Designing a nanobody against a DjlA N-terminal domain

The site on this target, a Bacteroidales co-chaperone DjlA N-terminal domain-containing protein, posed a mixed chemical problem. Its helices placed an acidic side chain among hydrophobic and polar ones, while an adjoining glycine-containing loop offered backbone groups for hydrogen bonding. All structures and effects here were computed, and none was confirmed by experiment.

Target sequence: MITFTEQEKAVIMLGTASITEADGYGQEPTPEEMKFVQFVQRAIKPTQTAYQLFQNYFHNPVSAYSQIKNISIAKKRMIKTFFVYMCTCDGPINEGEQQALDLLDTLCDFPYMSMGEIENEYKMFFGL

Starting nanobody: QVQLVESGGGLVQAGGSLRLSCVVSGSDLEFSRVGWYRQAPGKQRELVAAILMRDRTEYVDSVKGRFTISKDNAKKTVYLQMNSLKPEDTADYFCNLLDYNRPFLNVWGQGTQVTVSS

A model of the two together, with the target as the first chain:
């Protein structure tokens, strides 16, 4: 069972927020995106410490992503799965979302994952 | 409870200016996306302007150069300065806040009417 530190939870929260802005037009998150973010947060259960870290990183997100470069590959795979699923939960990945995912891959040093691997990791985490 | 209260709407002649205000209570404006949307009769609600993470601003093309969005985190207030108003800017204007610090709490104000006469 994978459990995240409060710092890792804050990075997850920051990444999902960043993805909602990926289209560059200030569009509302879709209902599917909002449900998914809420679902992830209920599963990872951030405490006040994670919220404080999120607030500290909010204006400098690059420094947050660097904090998880050296975490375990299992944790990186799960976090990447959350970000990819955020983009696909309401349809195909658009250009802005792809650019955001590519940047996160670099900043977080994520491993390569096929879409089949993303789906399997998602099912394992949510017991599907 | 998070509440948004808009003010500053009204009737103005074409070419005139208005400044809308949206006072936020119950949320930290700093860790939120905030914006102004408008809805004319019989039309869908559309984005006018937004302040995103890292204070990036976005505008719909029809208002670029005429409207300016800003915020004051200490006063928990979001502003929309509207210059060079046109009759097609006539609409109900709504303030919106998406609080990233809580599971995407998305809150709308009740709106303020802007009417631009020719």

Numbering runs sequentially along each chain, without an antibody scheme. Each variant was compared with its parent, the best design up to that point.

Following F31L, the complex showed impaired predicted binding. In the binder's CDR1, phenylalanine and leucine both lay against target Q55 and F58, but binder E30 stopped packing on target H59, and binder N101 lost its hydrogen bond to Q55. The smaller side chain may have supported these neighbours less well. The mutation was dropped.

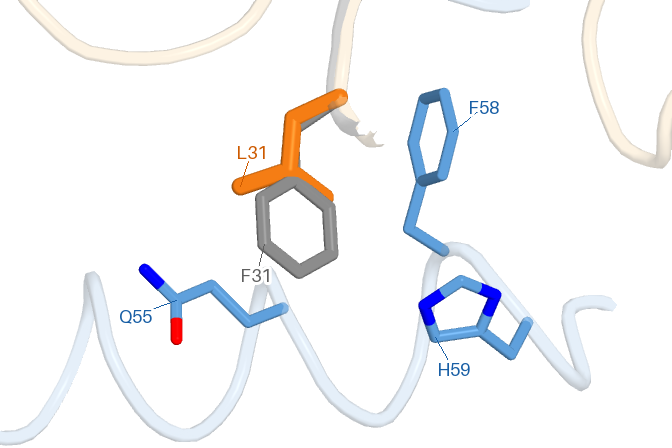
F31L beside target Q55, F58 and H59, with the old side chain gray, the new one orange and target residues blue. Throughout, dashed lines are the polar contacts of just the one model drawn; the description keeps to bonds found in a majority of the models.

Incorporating N106S left predicted affinity about the same. The CDR3 asparagine had only grazed target E28 and M34. Serine hydrogen-bonded to E28, and binder R33 gained a bond to target T20, yet these additions brought no clear benefit and the parent stayed.

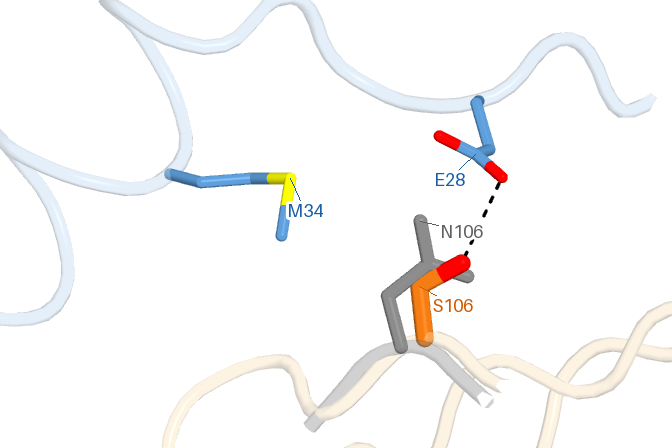
N106S with target E28 and M34.

The binder bearing F31Y was predicted to stick about as well as the parent. Tyrosine kept the ring against target Q55 and F58, and its hydroxyl found no hydrogen-bond partner on the target. It was not kept.

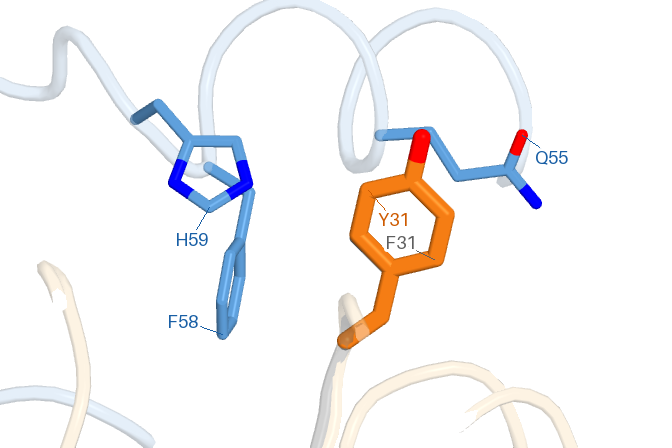
F31Y with target Q55, F58 and H59.

With R33L/L52I/N101K in place, the binder was predicted to bind far more loosely. The model could not dock it reliably. In the parent, R33 in CDR1 had hydrogen-bonded to the backbone of target G26 and Q27, L52 in CDR2 had rested on target E21, and N101 in CDR3 had bonded to target Q55. Leucine cannot make arginine's side-chain hydrogen bonds, a plausible cause, though no single mutation could be blamed. The set was discarded.

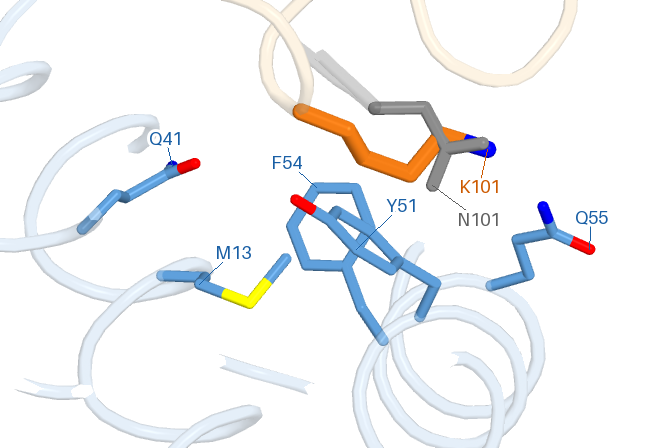
N101K near target M13, Q41, Y51, F54 and Q55, with the variant laid onto the parent's pose.

When F31L/R54K/E58A was introduced, the predicted verdict was essentially no change. The three positions kept their target partners: Q55 and F58 for L31, P61 for K54, and Y25 for A58. Binder L47 and L52 gained packing on the target loop, while framework Y37 lost its bond to it. The binder's E30 and N101 suffered the same losses as with F31L alone, so the CDR2 mutations may have offset the leucine's cost. The parent was retained.

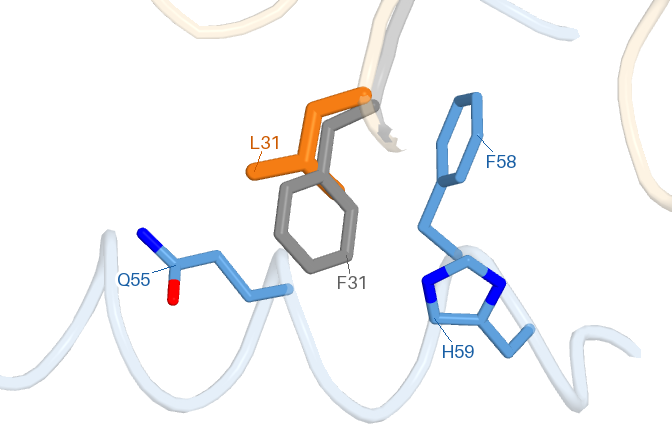
F31L with target Q55, F58 and H59.

Following P103L, the complex showed greatly improved predicted binding. This CDR3 proline had scarcely reached target Q38 and Q41, whereas leucine packed against Q41. Next door, binder F104 gave up target M34 but gained T16, Q41 and a backbone hydrogen bond to Q38. Proline restricts the backbone and lacks an amide hydrogen, so its removal may have let the loop settle against the helix. This variant became the parent.

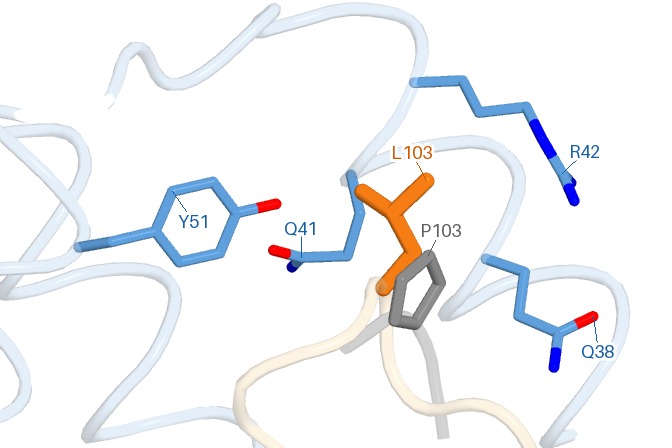
P103L with target Q38, Q41, R42 and Y51.

Incorporating E58R raised predicted affinity. The CDR2 glutamate had made only marginal contact with target Y25 in this parent. Arginine lay along Y25 and G26 and hydrogen-bonded to the backbone of target G24, a natural role for a long donor side chain. In the binder's CDR3, the backbone bond to target Q38 passed from F104 to L103, and N101 lost its bond to target Q55. The mutation was carried forward alongside P103L.

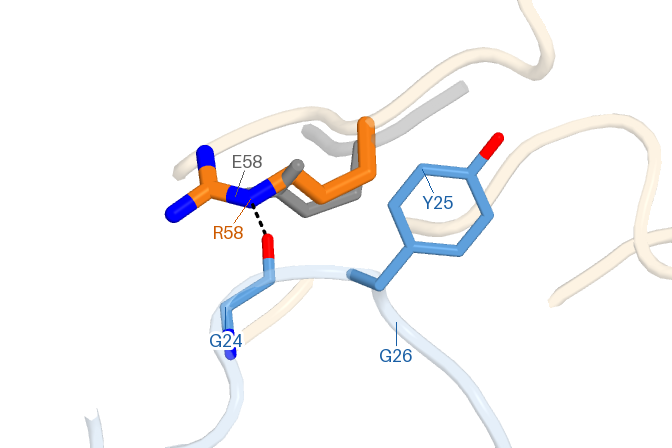
E58R with target G24, Y25 and G26.

The binder bearing M53F/N96D/Y100N was predicted to stick far worse than the parent. No dependable complex emerged. Binder M53 in CDR2 and Y100 in CDR3 had both covered target A17, E21 and F58, while N96 had just brushed target E28. The variant put a rigid ring in place of a flexible methionine, removed the tyrosine ring and potentially set an acid near E28. Any of these could have contributed, and none was kept.

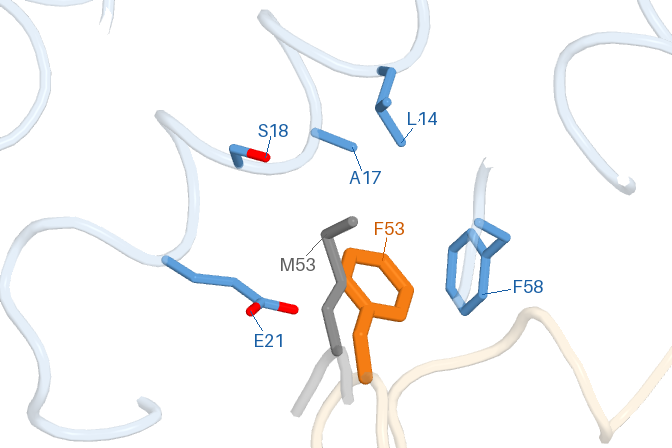
M53F near target L14, A17, S18, E21 and F58, with the variant laid onto the parent's pose.

Once Y100E was made, the binder was predicted to hold the target far more loosely. Tyrosine had packed on target A17, E21, F54 and F58 and hydrogen-bonded to E21. Glutamate still reached the phenylalanines but lost the rest, and brought its negative charge close to E21. Repulsion and the missing ring probably both mattered. The tyrosine stayed.

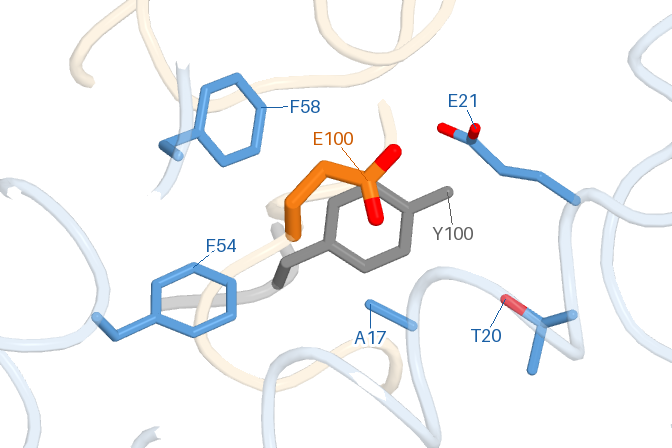
Y100E with target A17, T20, E21, F54 and F58.

When L98I was introduced, predicted binding hardly changed. In CDR3, leucine had touched target P29 and M34, and its branched isomer touched only P29. The M34 contact therefore seemed dispensable, but with nothing gained the parent was retained.

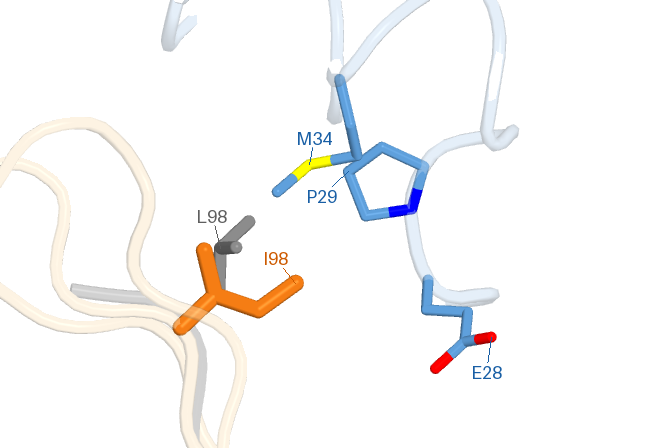
L98I with target E28, P29 and M34.

Following F31L/R33F/A50T, the complex showed severely impaired predicted binding. Its arrangement was too uncertain to read contacts from. In the parent, binder R33 had bonded to the backbone of target T20, G26 and Q27, F31 had packed on target Q55 and F58, and A50 in CDR2 had grazed target G26. Suspicion again fell on losing arginine's hydrogen bonds, although the other mutations could have contributed. The set was dropped.

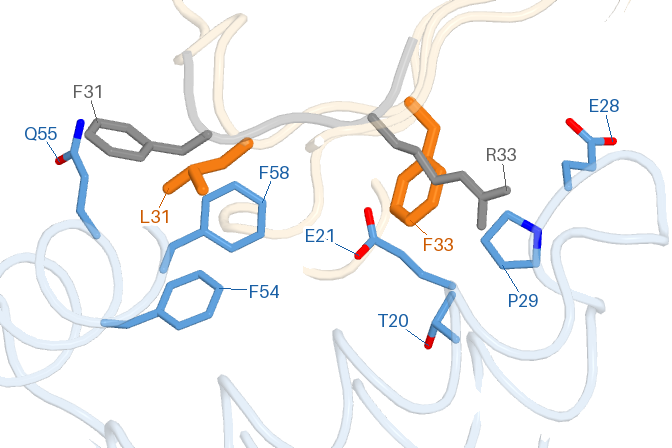
R33F and F31L with target T20, E21, E28, P29, F54, Q55 and F58.

Incorporating R54Y/R58N/L103A increased predicted affinity. Binder position 54 left target P61 to pack on target F58 and hydrogen-bond to its backbone, both jobs that suit tyrosine. Binder N58 kept only the packing on target Y25, and A103 kept the backbone bond to target Q38 while losing Q41. Credit could not be divided, but the gain showed that arginine at 58 and leucine at 103 were replaceable in this combination. This variant became the parent.

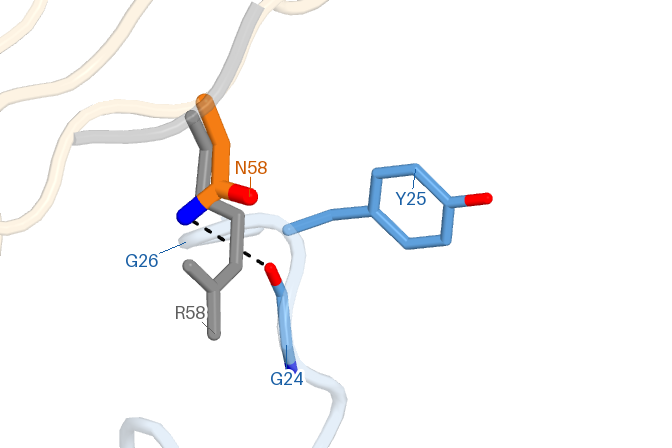
R58N with target G24, Y25 and G26.

The binder bearing N101Y was predicted to stick far less well than the parent. Asparagine had by now settled against target Y51 and F54, and tyrosine exchanged F54 for Q55. Binder R33 also shifted along the target loop, moving its backbone bond from Q27 to G26. The ring may have been too bulky, though the contacts did not clearly explain so large a loss. It was rejected.

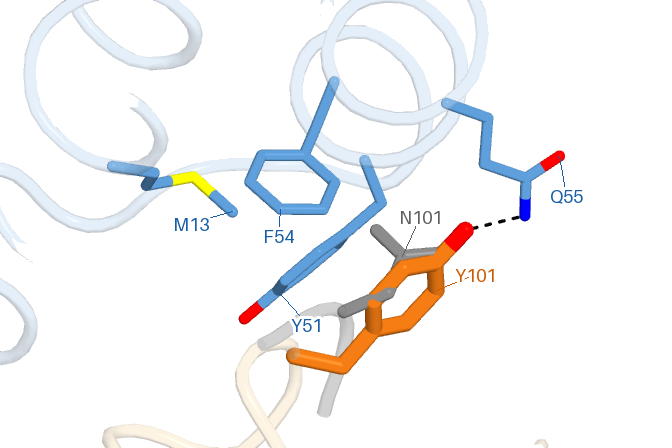
N101Y with target M13, Y51, F54 and Q55.

With R33T in place, the binder was predicted to bind far more loosely. Arginine had bonded to the backbone of target Q27 and packed on P29. The variant took up a different pose, with threonine only skimming target Q55. This single mutation suggested that the long arginine helped fix the binder's orientation, consistent with the earlier variants that replaced it. R33 was retained.

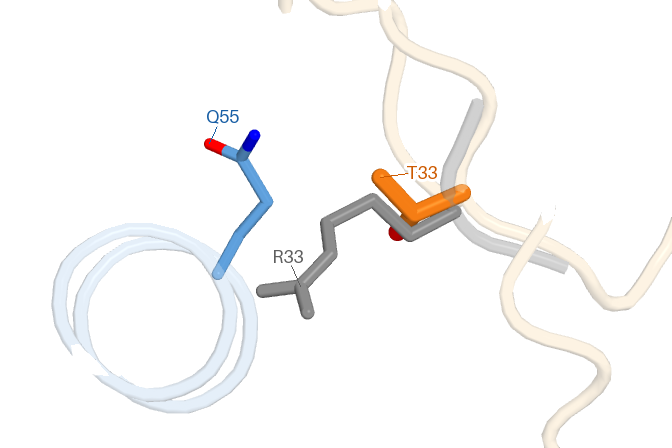
R33T with target Q55, the parent laid onto the variant's pose.

When F31H/L98G/Y100F was introduced, the predicted verdict was severe impairment. The model found no convincing way to seat the binder. The mutations made the ring facing target F54, Q55 and F58 more polar, removed the side chain covering target P29 and M34, and deleted the hydroxyl available to target E21. Their separate costs were unknown, and the parent stayed.

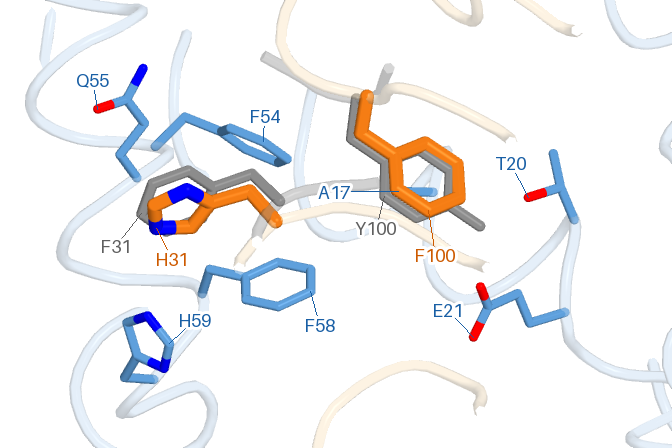
Y100F and F31H with target A17, T20, E21, F54, Q55, F58 and H59.

Following Y100R/N101Q/A103R, the complex showed heavily impaired predicted binding. Binder R100 formed a salt bridge with target E21, and Q101 hydrogen-bonded to target Q55. However, position 100 no longer covered target A17, binder R103 approached the like-charged target R42, and binder Y54 lost its hold on target F58. The new polar contacts apparently could not make up for these changes, and the set was discarded.

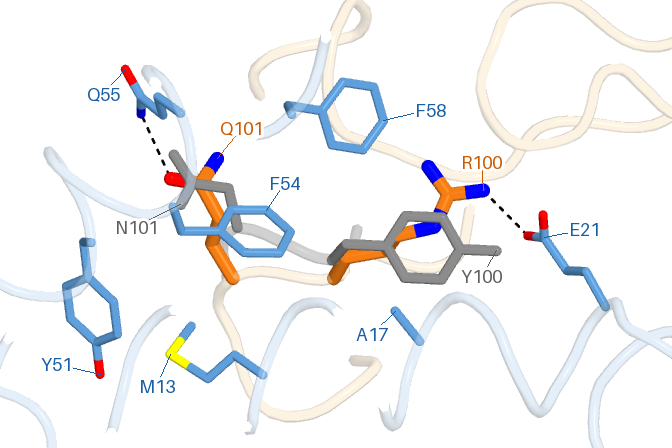
Y100R and N101Q with target M13, A17, E21, Y51, F54, Q55 and F58.

The best design overall carried R54Y/E58N/P103A relative to the start. It had a confidently modelled interface and was predicted to bind far better than the starting nanobody.

Final sequence: QVQLVESGGGLVQAGGSLRLSCVVSGSDLEFSRVGWYRQAPGKQRELVAAILMYDRTNYVDSVKGRFTISKDNAKKTVYLQMNSLKPEDTADYFCNLLDYNRAFLNVWGQGTQVTVSS

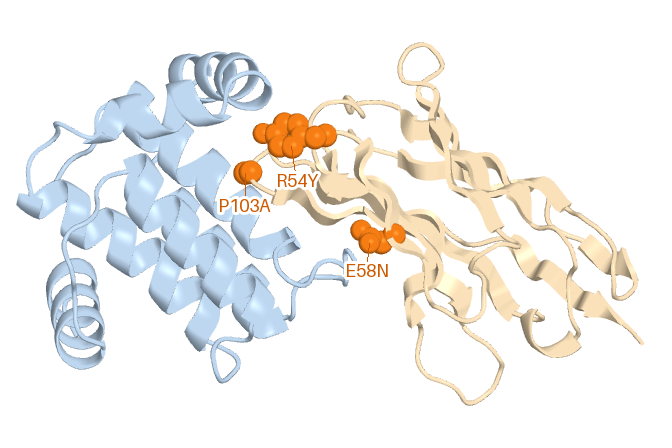
The final complex, with the target pale blue, the binder pale orange and side chains that differ from the start as orange spheres.

Taken together, the predictions favored a binder that covered the target's helical face and hydrogen-bonded to the adjoining loop. Binder position 33 called for arginine, reaching the loop backbone around target Q27. Position 100 called for tyrosine, covering target A17 and F54 while bonding to E21, with binder M53 alongside. An aromatic ring at binder 31 suited target Q55 and F58, and tyrosine at binder 54 belonged to the best combination. In CDR3, the predictions favored asparagine at 101 and leucine or alanine over proline at 103, with F104 lying against target A17, V37 and Q41. Binder positions 58, 98 and 106 tolerated some variation. The changes to avoid were replacing binder R33 or Y100, placing an acid beside target E21, putting a large ring at binder 101 and, less certainly, bringing a positive charge close to target R42.